User: How does this 68-residue minibinder sit on its target, a type II toxin-antitoxin PemK/MazF family toxin from the Microgenomates group?

Target: MPMRWRPTLLRERKMYKAGDIYLTKFHPSYGDELKKFRPCVVLFDQIDSRFVTIVPLTSQAKIHYPTAEFILKPTSTNNLEKSSLLLCWYLQSFDKKRLQKKLGELDKSDLLKLRSSLKQLLI

Starting design: SEEEEEEEILEEFKDFFELLAKAYKSAMKALKKTPKSNKKERKRLKLMLKNIVKIAPEAAESEERFLQ

Predicted structure:
């Protein structure tokens, strides 16, 4: 058990739930300043850390790895504007400050599919 | 209660580490099965492995010890 994850007064901190979808700031942009905001799915809130584990979404809907990527269609709960590709294999640790606005949530079946995809990669 | 909340959070940490340990093992198996000619898939798997190590080195390093 890593000691750096011991909880403190957690009720007073902003909590990110697994499956939450956030509009997220990618890298400060130079040049084209439409600021690179893209949706990401929260996989895990590393409590007492400035970091959160996310999995990115891309508007490019072509699957290259069928066991590690899948299409999310817009629903009333995820609030995606268009079909998006969830890159399950591309989990990353992001600074929580990058997460700007909650867009919605994965439904339970999609969250389970994400977690299952991570556990069982068949390429 | 504060004690119940702490226990739930510790359980979520444990569940996440178990998820990452299984994901690491699965990615290693996939990498071993992926032909060297498939450079894009191998690069993707290596990036996934590297990212898991950055997120939770204990889950990646001690797969047999961590899971025992």
């Amino acid at each position: 058990m890593p000691m750096r994850w011991r909880p403190t007064l957690l009720r007073e901190r902003k909590m990110y739930k697994a499956g939450d979808i956030y509009l997220t700031k990618f890298h400060p942009s130079y040049g084209d300043e439409l600021k690179k905001f893209r949706p990401c799915v929260v996989l895990f809130d590393q409590i007492d850390s400035r970091f959160v584990t996310i999995v990115p979404l891309t508007s490019q809907a072509k699957i290259h790895y069928p066991t590690a990527e899948f299409i999310l269609k817009p629903t009333s709960t995820n609030n995606l504007e268009k079909s998006s590709l969830l890159l399950c294999w591309y989990l990353q640790s992001f600074d929580k400050k990058r997460l700007q606005k909650k867009l919605g949530e994965l439904d339970k079946s999609d969250l389970l599919k994400l977690r299952s995809s991570l556990k069982q990669l068949l390429i | 209660s504060e004690e119940e909340e702490e226990e739930e959070i510790l359980e979520e940490f444990k569940d996440f580490f178990e998820l990452l340990a299984k994901a690491y093992k699965s990615a290693m198996k996939a990498l071993k099965k992926t032909p060297k000619s498939n450079k894009k898939e191998r690069k993707r798997l290596k990036l996934m492995l590297k990212n898991i190590v950055k997120i939770a080195p204990e889950a990646a390093e001690s797969e047999e010890r961590f899971l025992q």

Reply: It uses two helices. On the first, F13, F16, L19 and A23 cover a largely hydrophobic patch including target L43, F44 and L118, while E5 pairs with target R11. On the second, M48, I52 and I55 gather around target L91. All structures and binding outcomes here are computed, not measured.

User: Verdict on E5->D with F16->S?

Reply: Strongly detrimental, as predicted. The candidate has no reliable placement, so its contacts are unknown. Serine probably cannot fill the space F16 occupies against target L43, F44 and T53, though shortening E5 may also matter.

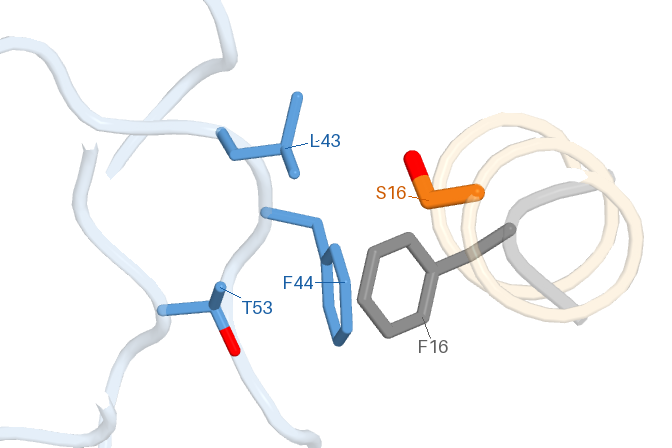
F16->S near target L43, F44 and T53, with the old side chain gray, the new orange and target residues blue. The close-ups each come from a single predicted structure, whose polar contacts are dashed; only those that persist from model to model count as bonds in the text.

User: How should I9->Y with F17->Y rank against the incumbent?

Reply: Far above it in predicted binding, so it takes over. Y9 keeps the contact with target I47 and adds target F44, plausibly covering more hydrophobic surface. Position 17 gives up target W5, while binder R65 gains target D48. Neither replacement can be credited alone.

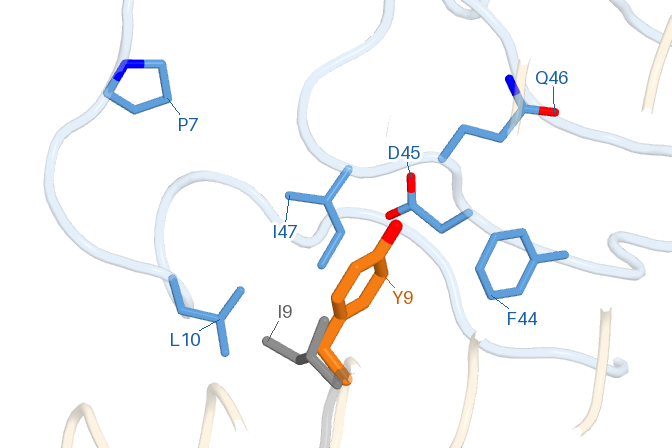
I9->Y near target P7, L10, F44 and I47.

User: What's the verdict on K22->L with R65->V?

Reply: Unfavourable, with weaker binding expected. L22 still touches target K119 and removes a like-charge pairing, but valine loses arginine's hydrogen bond to the target D48 backbone. Binder E58 also leaves target F51 and S93. Those losses may outweigh the charge relief.

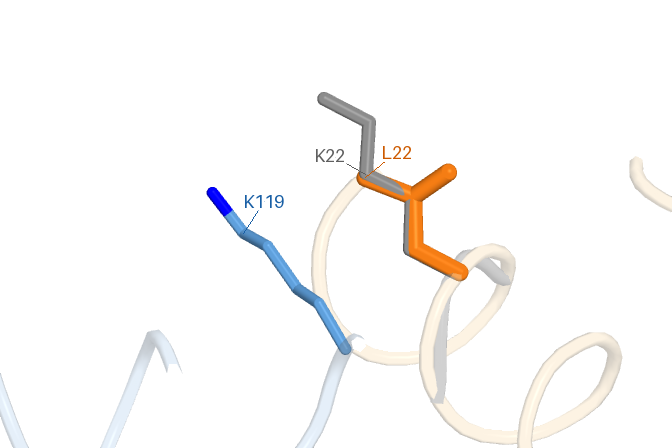
K22->L beside target K119.

User: Is Y9->V with E41->T worth synthesizing for tighter binding?

Reply: Likely yes: predicted binding improves, making this the incumbent. V9 keeps target I47 but loses target F44, and T41 touches target Y65 without the former hydrogen bond. Those losses don't explain the gain, which may come from binder A30 and L45 newly meeting target L121 and Y65, respectively.

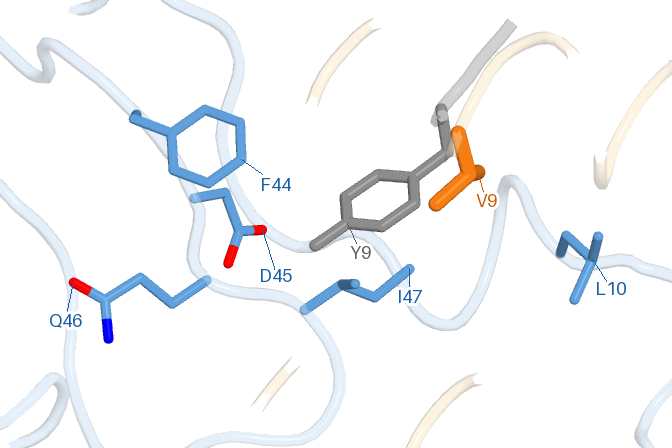
Y9->V near target L10, F44 and I47.

User: Verdict on A23->P with S26->Y?

Reply: Severely detrimental in the prediction, with no trustworthy bound arrangement. In the incumbent, A23 rests against target L118, and S26 hydrogen-bonds to the backbone of target K119 and L121. Proline may disrupt the helix, and tyrosine may be too bulky here.

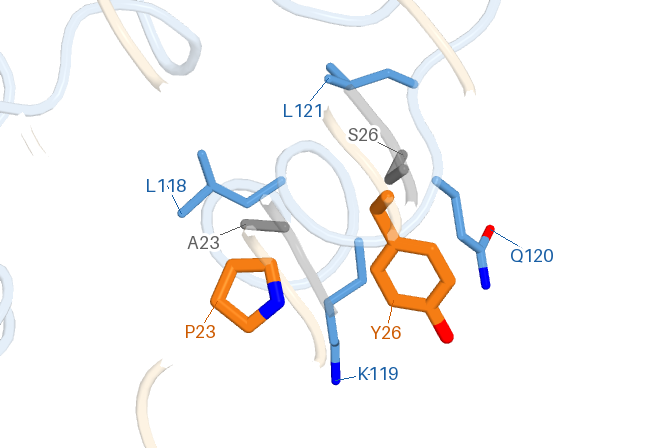
S26->Y and A23->P laid onto the earlier pose, near target L118, K119 and L121.

User: Where does F16->A with L19->I rank?

Reply: Far below the incumbent in modelled binding, and the binder shifts. A16 retains target F44 but loses target L43 and T53. L19 reaches target L43, R115, L118 and K119, whereas I19 keeps only target R115. Both volume and branching may matter on this patch.

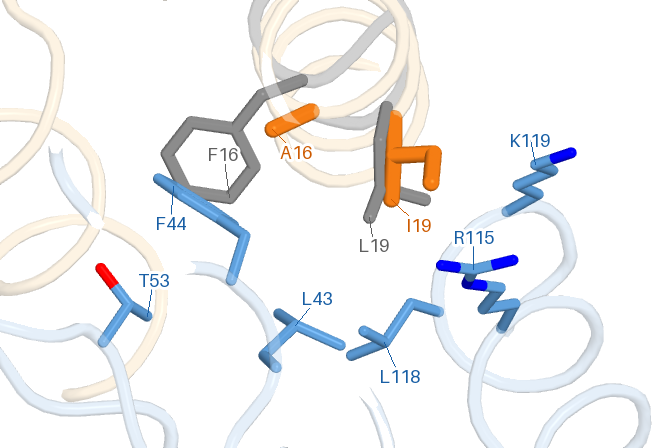
L19->I and F16->A near target L43, F44, T53, R115, L118 and K119.

User: What's the verdict on A23->S with M48->V?

Reply: Very unfavourable: predicted binding is much weaker, and the placement is uncertain. Valine is probably too short to span target W89, L91 and L121 as methionine does, and serine would bring a polar group beside target L118.

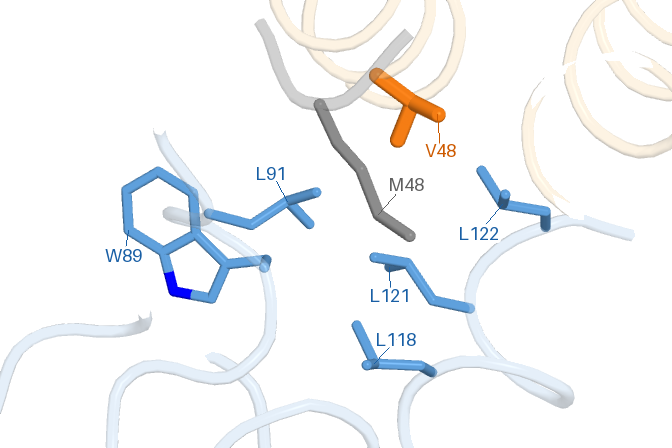
M48->V near target W89, L91 and L121.

User: Is E8->D with D15->G worth making?

Reply: No, it is expected to bind far worse. Neither residue at position 8 engages the target, and glycine loses only a glancing touch on target R115, so direct contacts explain little. Both replacements may destabilize the first helix, consistent with binder L19 losing target L43.

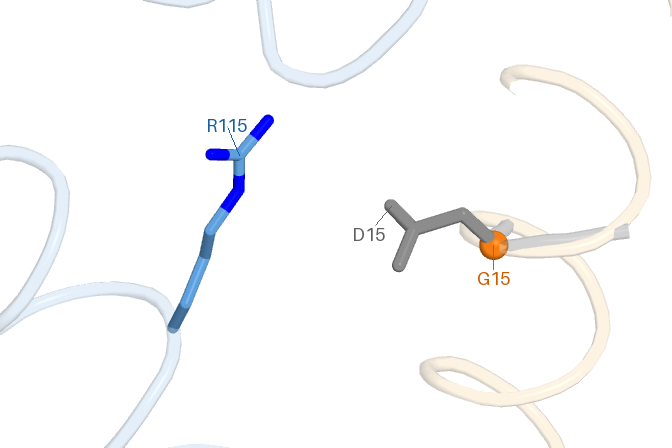
D15->G beside target R115.

User: Verdict on D15->G with Q68->M?

Reply: Strongly detrimental to predicted binding. Position 68 stays free of the target either way, while binder E12 loses its salt bridge to target K14. Both candidates carrying G15 fare badly, which suggests a cost from glycine's flexibility within a helix, although neither isolates it.

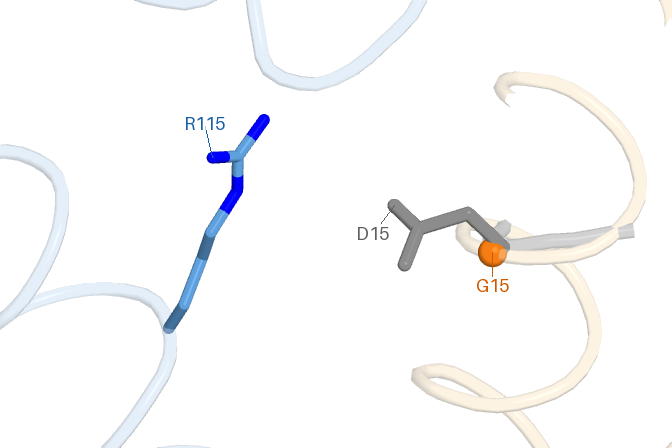
D15->G with target R115.

User: How does E58->D with R65->K rank?

Reply: Far below the incumbent, by prediction. E58 lies against target F51 and hydrogen-bonds to target S93, while R65 bonds to the target D48 backbone. The shorter replacements keep none of this, suggesting that preserving charge is insufficient without reach and geometry.

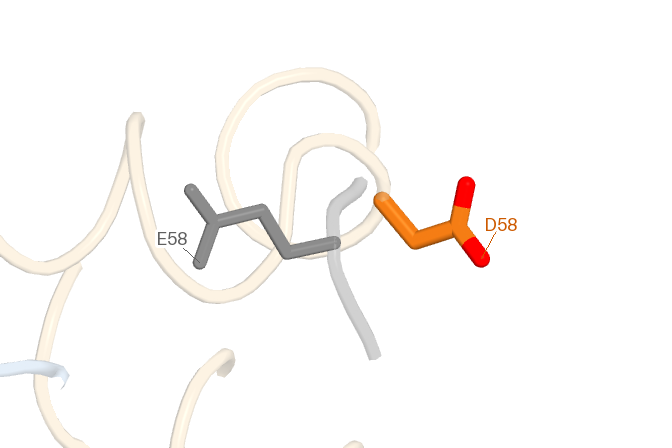
E58->D, with the old binder laid onto the new pose.

User: What's the verdict on F13->Y with E58->L?

Reply: Neutral: predicted binding is about the same, so the incumbent stays. Y13 keeps target F44 and adds a hydrogen bond to the target I47 backbone. L58 keeps target F51 but loses the bond to target S93. The effects may cancel, or both may be small.

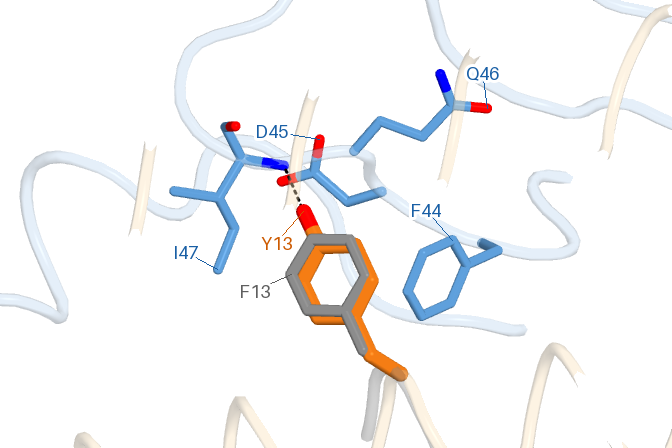
F13->Y near target F44 and I47.

User: Is E6->D with K22->R worth synthesizing?

Reply: No, the prediction is weaker binding. The shorter D6 loses contact with target L10. R22 still touches target K119, but brings its positive charge close to that lysine, which may add repulsion.

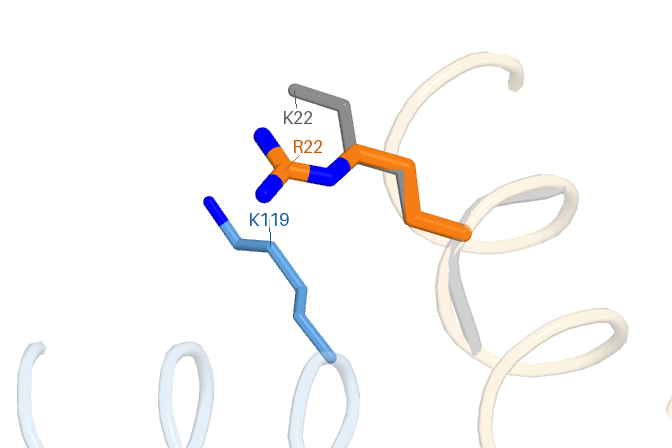
K22->R beside target K119.

User: Verdict on F16->M with A30->F?

Reply: Heavily detrimental, as modelled. F30 keeps target L121 and adds target I123, but M16 loses target L43 and T53. The binder shifts, and its F13 leaves target F44. Either removing the ring at 16 or adding bulk at 30 could be responsible.

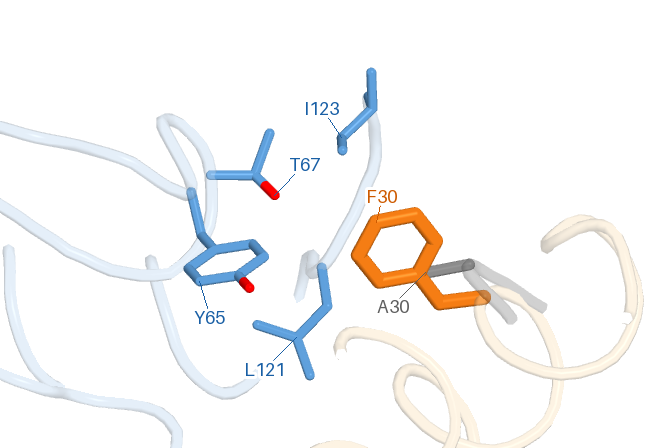
A30->F near target Y65, T67, L121 and I123.

User: How should E5->D with R65->P rank?

Reply: Far below the incumbent in predicted binding. D5 preserves the salt bridge to target R11 but no longer touches or hydrogen-bonds to target L10. P65 loses the bond to target D48 and may distort the second helix, where binder E58 and S62 also lose hydrogen bonds.

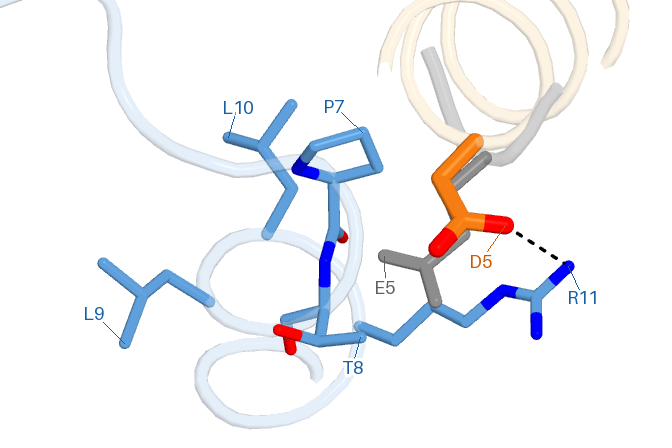
E5->D near target L9, L10 and R11.

User: What's the verdict on F66->I with L67->E?

Reply: Very unfavourable, with much weaker binding expected. The F66 ring meets target L10 and R13, and isoleucine reaches neither. Position 67 has no lasting contact before or after, so any effect there is probably indirect.

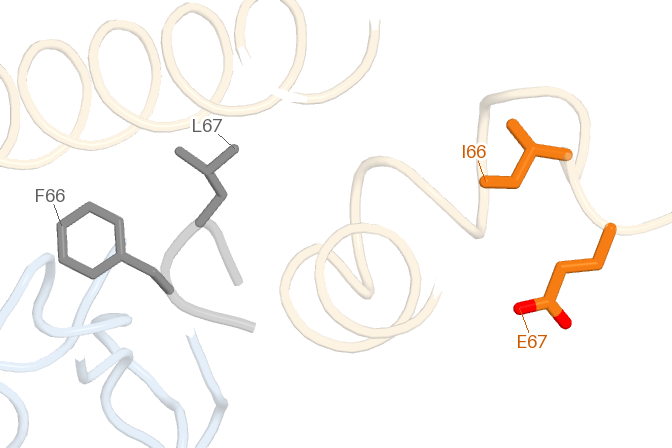
F66->I and L67->E, with the old binder laid onto the new pose.

User: Is A59->T with R65->Y worth making for tighter binding?

Reply: No, it is predicted to bind worse. T59 loses alanine's faint contact with target Q46, and Y65 loses the bond to the target D48 backbone. Binder Y17 gains a hydrogen bond to target Q46, apparently too little to compensate.

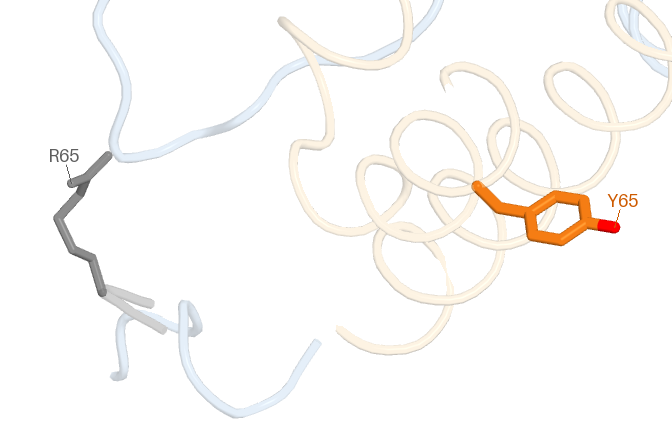
R65->Y, with the old binder laid onto the new pose.

User: Verdict on E58->N with S62->H?

Reply: Detrimental in the prediction. N58 lets go of target F51 and S93, and H62 loses serine's hydrogen bonds to the backbone of target Q46 and I47. Histidine may be too large for that close approach.

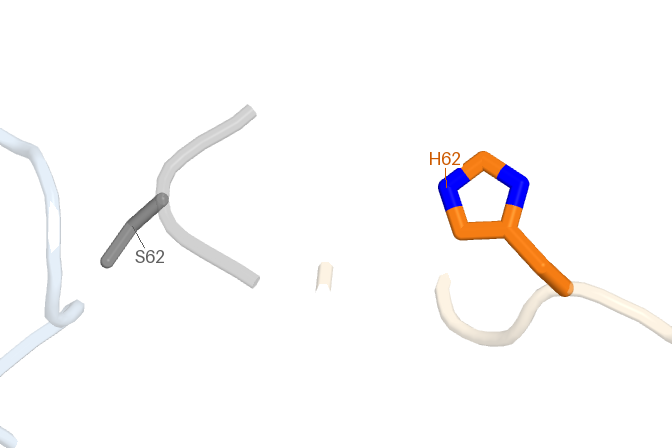
S62->H, with the old binder laid onto the new pose.

User: Which design is best overall?

Reply: The incumbent carrying I9->V, F17->Y and E41->T. It is predicted to bind far better than the start, with a confidently modelled interface.

Final design: SEEEEEEEVLEEFKDFYELLAKAYKSAMKALKKTPKSNKKTRKRLKLMLKNIVKIAPEAAESEERFLQ

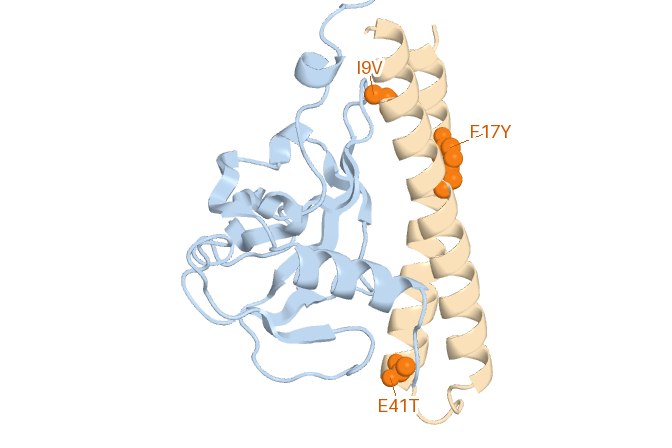
The final complex, with the target pale blue, the binder pale orange and side chains that differ from the start as orange spheres.

User: What does this target want from a binder?

Reply: The predictions favour a well-filled hydrophobic interface: aromatic F16 against target L43, F44 and T53, leucine at 19 and small A23 by target L118, long M48 across target W89, L91 and L121, and aromatic F66 by target L10. Modest valine and threonine suffice at binder positions 9 and 41.

Around that core, they favour hydrogen bonds to the target backbone, from small serines at 26 and 62 and from the longer E5 and R65. Position 58 seems to need a side chain that reaches target F51, as glutamate and leucine do.

They argue against shrinking the hydrophobic anchors, enlarging those serines, shortening the charged contacts, crowding target K119 with positive charge, or putting glycine or proline in the helices. Because the replacements come in pairs, each single-position preference remains an inference.